# Editing a nanobody against magnesium chelatase

The target was magnesium chelatase from Cyanophyceae, possibly a single domain of it.

Target sequence: MDNWIYEDTNETFIKDEEMQKRLMNLNPHSFRKIVSTLLEMNGRGYWETSEENLDRLRELYQEVENRIEGIE

Starting nanobody, numbered sequentially along the chain: QVQLQESGGGLVQAGGSLRLSCAVSGSTSDINAMGWYRQAPGKQREFVASILGEGITLYRDSVKGRFTISRDNAKNTVYLQMNSLKPEDTAVYYCNALVLRGPRGSEREDYWGQGTQVTVSS

Predicted structure:
């Protein structure tokens, strides 16, 4: 897969913990889709961000997966 | 299968505005992100803006405040409003759709438009 996209990121979602809490509580399935999509875009080289932000996204993915499994 | 058709490119003077459109057809319910990317001669294609679920948007820092991505679900169209254009915005702009289908998004495909030229003269 070609890794031809680099960019300086506007990471408002990743840094907005209040939005993260609200969306994870109200719509955890949509939250999971958003986080998995961000990780996929990065994996394809479509969107670049820092390792710190990627670690945060991985944490959020695990957290929402645990929440969904706890509900189901 | 998703098909994308871009329009709205052209020649504009610095400080001007353009609105790009990306008409989306086919199996649109599984699209997780729509985005705009651009490529100038001699450069790699670069991210410009994306819109995800719940109104979450991402922008390249150099276009934030000048460009706005939006979606009209009734028309199955994504727009990129480009204001305060600069010569460095000159590029071919591409629309992309990222599809995650099946359980846990195991089917991962993307689709690209043909590109539309934006030229900003000084």
């Amino acid at each position: 897969m070609d890794n031809w996209i680099y960019e300086d990121t506007n990471e408002t979602f990743i840094k907005d913990e209040e939005m993260q809490k609200r969306l994870m509580n109200l719509n955890p399935h949509s939250f999971r889709k958003i986080v998995s999509t961000l990780l996929e875009m990065n994996g394809r080289g479509y969107w670049e961000t820092s390792e710190e932000n990627l670690d945060r996204l991985r944490e959020l993915y695990q957290e929402v997966e645990n929440r969904i499994e706890g509900i189901e | 299968q998703v098909q994308l058709q871009e329009s709205g490119g052209g020649l504009v003077q610095a400080g001007g505005s353009l609105r790009l459109s990306c008409a989306v057809s086919g199996s649109t319910s599984d699209i997780n992100a729509m985005g705009w990317y651009r490529q100038a001669p001699g450069k790699q294609r670069e991210f410009v803006a994306s819109i995800l679920g719940e109104g979450i948007t991402l922008y390249r820092d150099s276009v934030k405040g000048r460009f706005t991505i939006s979606r009209d679900n009734a028309k199955n169209t994504v727009y990129l409003q480009m204001n305060s254009l600069k010569p460095e915005d000159t590029a071919v702009y591409y629309c992309n759709a990222l599809v995650l289908r099946g359980p846990r998004g195991s089917e991962r495909e993307d689709y690209w438009g043909q590109g539309t030229q934006v030229t900003v003269s000084s």

Every structure and outcome was a computed prediction, with nothing measured in a laboratory.

## 1. Leu98→Lys

The first edit put a positive charge in the binder's CDR3, where Leu98 rested against target Glu40 and Arg44. Leu98→Lys was predicted to weaken binding, and the starting design remained the parent sequence.

The lysine sat close to the similarly charged target Arg44, and the pose shifted. Some contacts formed elsewhere, but hydrogen bonds to target Ser30 and Thr37 disappeared. Charge repulsion was the likely cause.

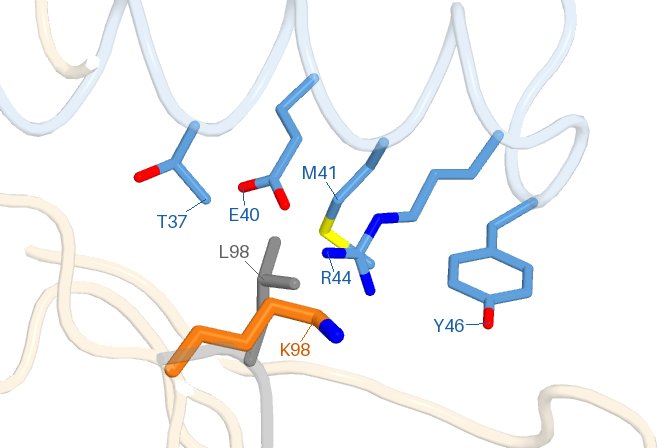
Leu98→Lys, with the old side chain in gray, the new one in orange, and target Thr37, Glu40, Met41, Arg44 and Tyr46 in blue. Dashes in these pictures mark polar contacts in a single prediction; the text goes by what most predictions agree on, which may be fewer bonds.

## 2. Gly53→Ser

Binder Gly53 only grazed target Ile34. The CDR2 edit Gly53→Ser weakened modelled binding and was dropped.

Serine made a hydrogen bond to target Lys33, while neighbouring binder Glu54 lost its contact with target Leu23. A polar group gives up water on entering an interface, and the new bond may not have repaid that cost.

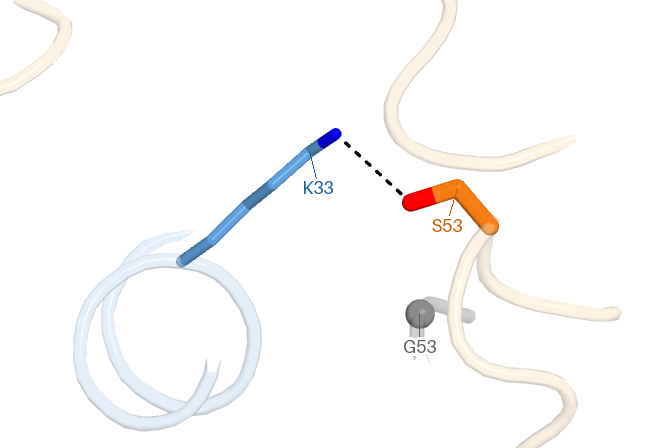
Gly53→Ser beside target Lys33.

## 3. Asn96→Phe

This edit placed an aromatic ring in CDR3, where binder Asn96 had only marginal contact with target Tyr46. Relative to the parent sequence, the Asn96→Phe variant was expected to bind worse, so asparagine stayed.

The ring reached target Met41, but binder Leu98 came away from target Glu40 and Arg44, and binder Arg108 lost its backbone hydrogen bond to that arginine. The added bulk apparently disturbed more than it contributed.

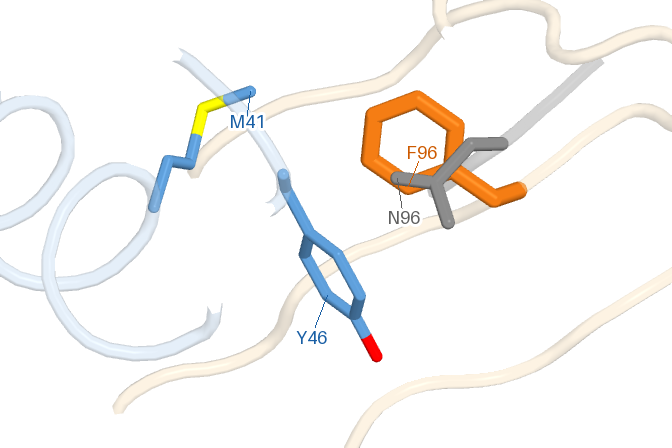
Asn96→Phe with target Met41 and Tyr46.

## 4. Leu58→Asn

Binder Leu58, in CDR2, lay against target Leu38 and Trp47. Under Leu58→Asn, predicted affinity fell sharply, and leucine was retained.

The variant could not be placed reliably on the target, leaving no new contacts to interpret. Asparagine is polar and somewhat smaller than leucine, so it probably could not reproduce a close fit against this hydrophobic patch.

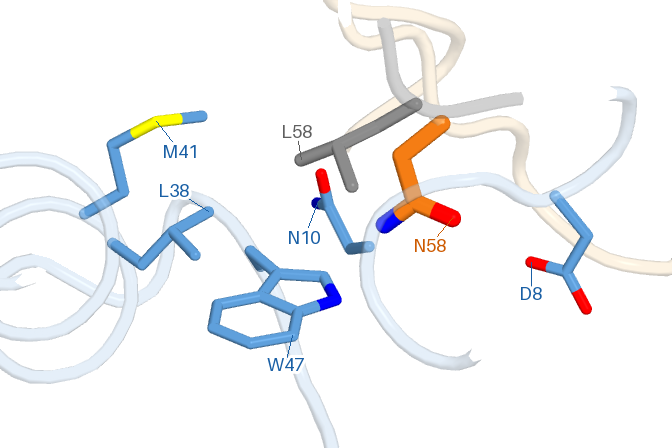
Leu58→Asn with target Asp8, Asn10, Leu38, Met41 and Trp47.

## 5. Arg104→Lys

In the binder's CDR3, Arg104 formed salt bridges with target Glu65 and Glu69. The charge-preserving edit Arg104→Lys was computed to be roughly neutral for binding and was not adopted.

Lysine merely brushed target Tyr61 and Glu65, while binder Lys64 gained a salt bridge to target Asp8. Either the original bridges mattered little or the new one offset their loss.

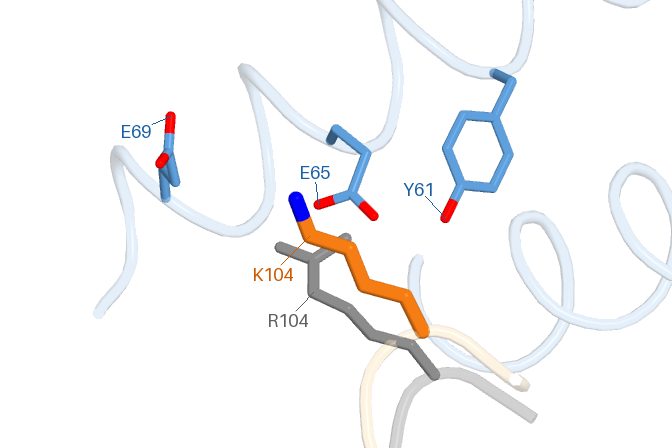
Arg104→Lys with target Tyr61, Glu65 and Glu69.

## 6. Asp110→Ile

Binder Asp110, in CDR3, made a salt bridge with target Arg44 and lay against target Tyr46, to which it was also hydrogen-bonded. Asp110→Ile weakened predicted binding and was set aside.

Isoleucine touched both target residues but made neither polar interaction. Target Arg44 also lost its contact with binder Leu98 and its backbone hydrogen bond with binder Arg108. A bulky side chain unable to hydrogen-bond probably suited this spot poorly, although the trial did not show which loss mattered.

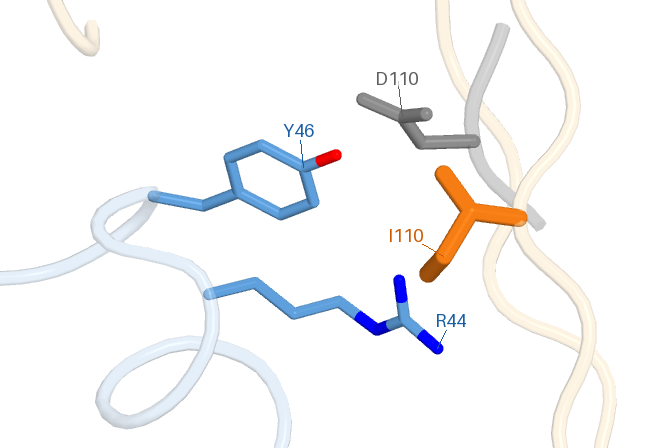
Asp110→Ile with target Arg44 and Tyr46.

## 7. Glu54→Ser

Binder Glu54 stretched across target Leu23, Ser30 and Ile34, making a hydrogen bond to the serine. The CDR2 edit Glu54→Ser greatly weakened modelled binding, so glutamate stayed.

The shorter side chain retained only the contact with target Ile34, though binder Ile56 newly reached target Tyr6. Glutamate's value probably lay in both its length, which supplied packing surface, and its hydrogen-bonding tip.

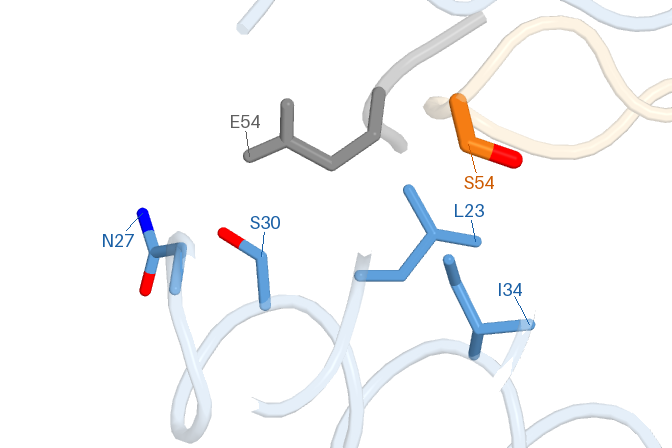
Glu54→Ser with target Leu23, Asn27, Ser30 and Ile34.

## 8. Leu58→Tyr

This edit enlarged binder Leu58, the CDR2 residue nestled against target Leu38 and Trp47. Compared with the parent sequence, the Leu58→Tyr variant was predicted to bind far worse, and it was discarded.

No dependable bound arrangement emerged. Together with the asparagine result, this suggested that the site needed both leucine's size and its nonpolar character.

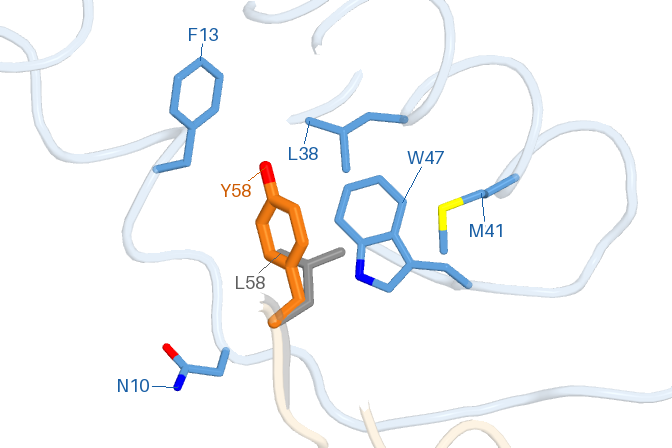
Leu58→Tyr laid onto the parent sequence's pose, with target Asn10, Phe13, Leu38, Met41 and Trp47.

## 9. Gly53→Leu

This edit added a hydrophobic side chain to CDR2 at binder Gly53, which scarcely reached target Ile34. Under Gly53→Leu, predicted affinity went up, and the variant became the parent sequence.

Leucine settled against target Lys33 and Ile34. Binder Asn32 lost its hydrogen bond to target Thr37, and binder Leu52 lost contact with target Ile34. Lysine has a long hydrocarbon stem, so covering it and the adjacent isoleucine plausibly outweighed those losses.

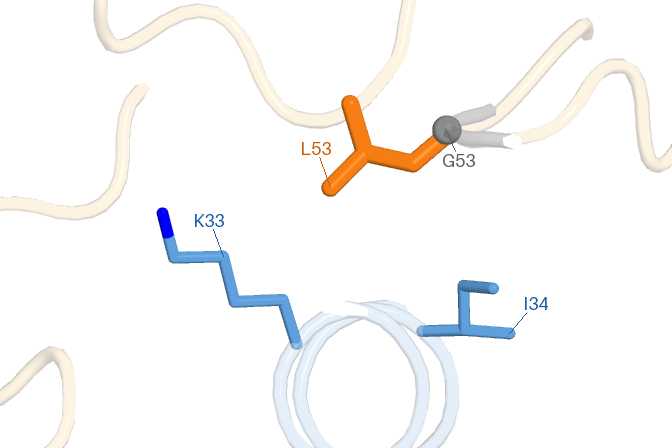
Gly53→Leu with target Lys33 and Ile34.

## 10. Leu58→Tyr

In the new parent sequence, binder Leu58 contacted target Met41 as well as Leu38 and Trp47. For this binder, Leu58→Tyr was predicted to hinder binding severely, and leucine stayed.

Once again, the variant had no trustworthy placement on the target. Seeing this in two backgrounds supported the inference that the larger, polar-tipped ring did not fit.

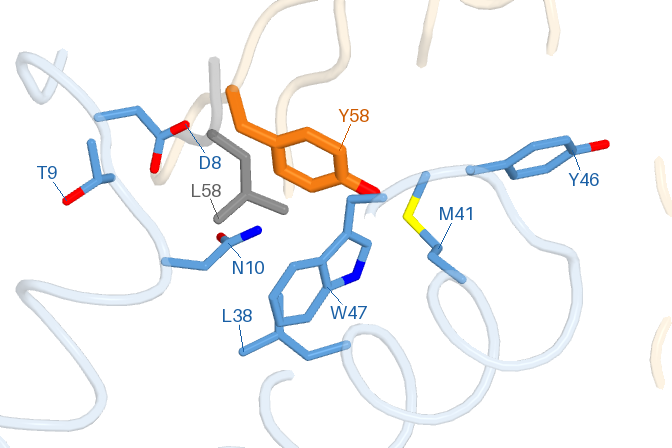
Leu58→Tyr with target residues including Leu38, Met41, Tyr46 and Trp47.

## 11. Ile56→Tyr

Binder Ile56, in CDR2, sat against target Phe13 and Ile34. Ile56→Tyr greatly weakened computed binding and was not kept.

Tyrosine preserved both contacts and added target Met19. Binder Asn32 regained its hydrogen bond to target Thr37, while binder Glu54 lost touch with target Leu23. These changes did not explain so large a drop, though crowding or burial of the hydroxyl may have contributed.

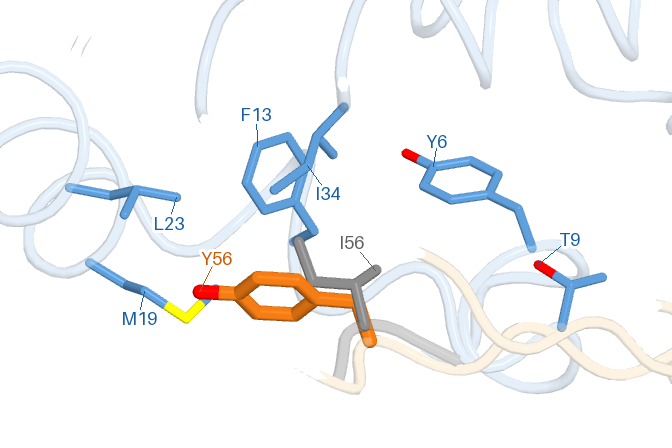
Ile56→Tyr with target residues including Phe13, Met19, Leu23 and Ile34.

## 12. Ala33→Thr

Binder Ala33 made only glancing contact with target Thr37 and Met41. The CDR1 edit Ala33→Thr weakened predicted binding, leaving the parent sequence in place.

Threonine pressed against target Thr37, binder Asn32 recovered its hydrogen bond to that residue, and binder Leu58 reached target Thr9. These gains offered no explanation for the result, a reminder that extra contacts need not improve a design.

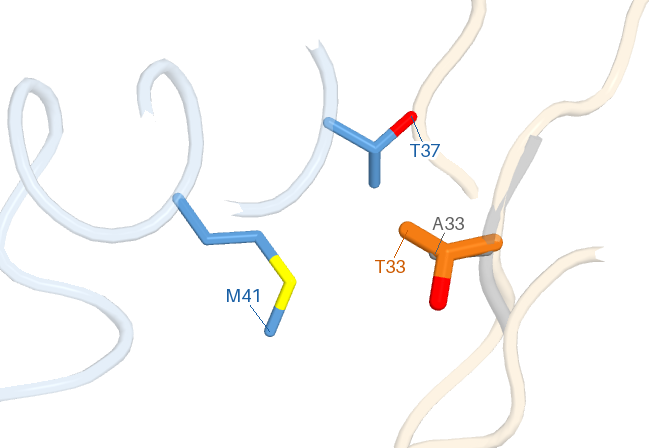
Ala33→Thr with target Thr37 and Met41.

## 13. Leu53→Ile

This edit moved the branch point of binder Leu53, which covered target Lys33 and Ile34. Relative to the parent sequence, the Leu53→Ile variant was expected to bind about equally well, and leucine was retained.

Isoleucine kept both contacts and added target Ser30, while binder Asn32 again hydrogen-bonded to target Thr37. Hydrophobic bulk seemed to matter more here than exact shape.

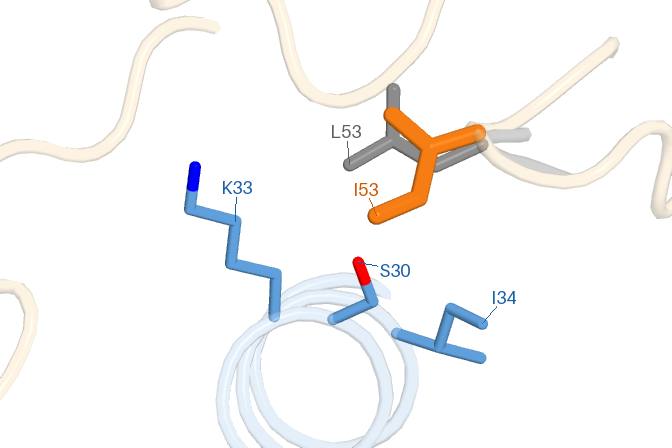
Leu53→Ile with target Ser30, Lys33 and Ile34.

## 14. Arg108→Tyr

Binder Arg108, in CDR3, lay along target Glu40 in a salt bridge and made a backbone hydrogen bond to target Arg44. Under Arg108→Tyr, modelled affinity rose, and the edit joined Leu53 in the parent sequence.

Tyrosine spread over target Ser36, Thr37 and Glu40, hydrogen-bonding to the first two and to the backbone of Thr37. The backbone bond to target Arg44 survived. A rigid ring with a well-placed hydroxyl probably suited this helical surface better than a flexible charged side chain.

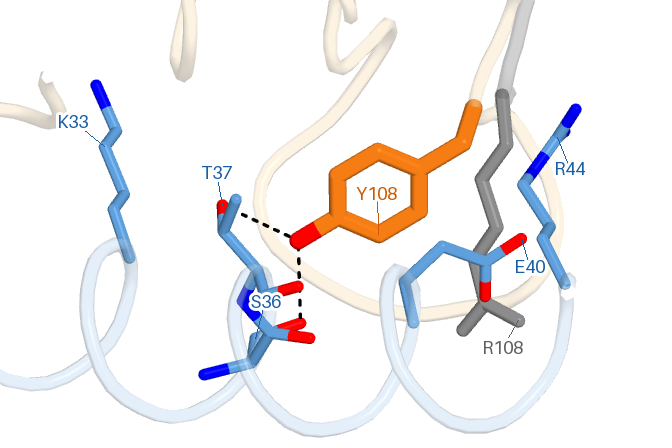
Arg108→Tyr with target Lys33, Ser36, Thr37, Glu40 and Arg44.

## 15. Leu53→Thr

This edit put a smaller, more polar residue where binder Leu53 met target Lys33 and Ile34. For this binder, Leu53→Thr was predicted to hinder binding badly, and it was dropped.

Threonine only skimmed target Ser30 and Ile34. With leucine and isoleucine favored, and glycine, serine and threonine faring worse, the position appeared to need a nonpolar side chain large enough to reach the target helix.

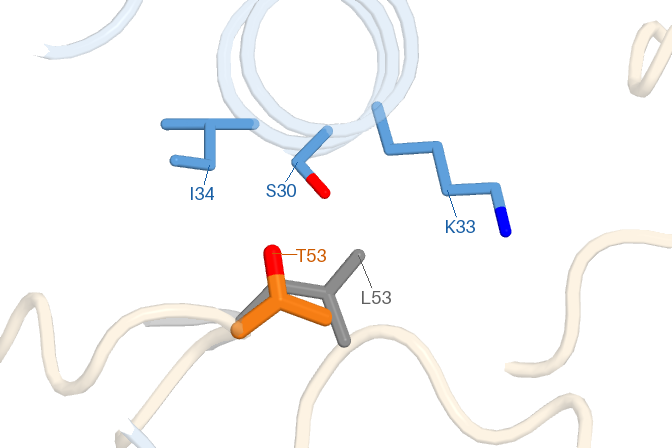
Leu53→Thr with target Ser30, Lys33 and Ile34.

## 16. Asp110→Ser

Binder Asp110 still formed its salt bridge with target Arg44, along with its packing contact and hydrogen bond to target Tyr46. Asp110→Ser strengthened predicted binding and was carried forward.

Serine gave up the salt bridge but kept both interactions with target Tyr46. Binder Leu98 also reached that tyrosine, and binder Leu100 met target Lys33. Isoleucine had likewise removed the charge, albeit in an earlier parent sequence, so the contrast suggested that small size and the hydrogen bond mattered more than the salt bridge.

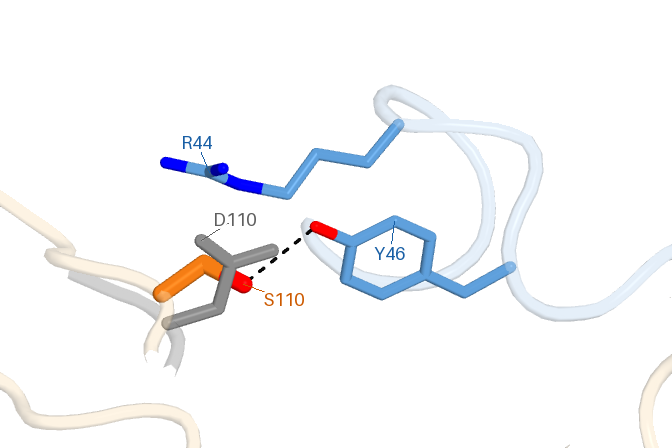
Asp110→Ser with target Arg44 and Tyr46.

## The final design and what the target favored

The best design combined Gly53→Leu, Arg108→Tyr and Asp110→Ser. It was predicted to bind far better than the starting nanobody, with a confidently modelled interface.

Final sequence: QVQLQESGGGLVQAGGSLRLSCAVSGSTSDINAMGWYRQAPGKQREFVASILLEGITLYRDSVKGRFTISRDNAKNTVYLQMNSLKPEDTAVYYCNALVLRGPRGSEYESYWGQGTQVTVSS

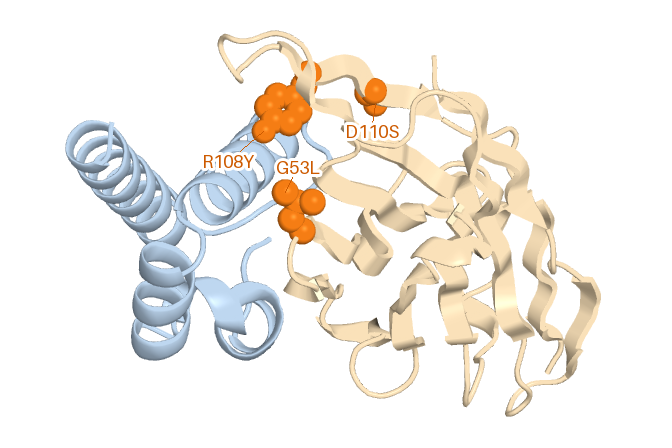
The whole final complex, with the target in pale blue, the binder in pale orange and the side chains that differ from the start as orange spheres.

The predictions favored a closely fitted hydrophobic face on CDR2. Binder Leu53 covered target Lys33 and Ile34, with isoleucine serving about as well. Binder Ile56 met target Phe13 and Ile34, and binder Leu58 met target Leu38 and Trp47. Alongside them, binder position 54 favored the long, polar glutamate, which in the final design hydrogen-bonded to target Asn27 and Ser30.

In CDR3, the predictions favored uncharged residues at several binder positions: leucine at 98 against target Arg44 and Tyr46, tyrosine at 108 bonding to target Ser36 and Thr37, and a small serine at 110 bonding to target Tyr46. The binder's framework residues Tyr37, Phe47 and Trp112 also lay against the target's Tyr46 and Trp47 pair, although no edit tested them.

The predictions disfavored small polar residues at binder positions 53, 54 and 58, aromatic rings at 56, 58 and 96, threonine at 33, isoleucine at 110, and a positive charge at 98 beside target Arg44. Overall, they rewarded side chains matched in size and polarity to the local surface more consistently than salt bridges or added contacts alone.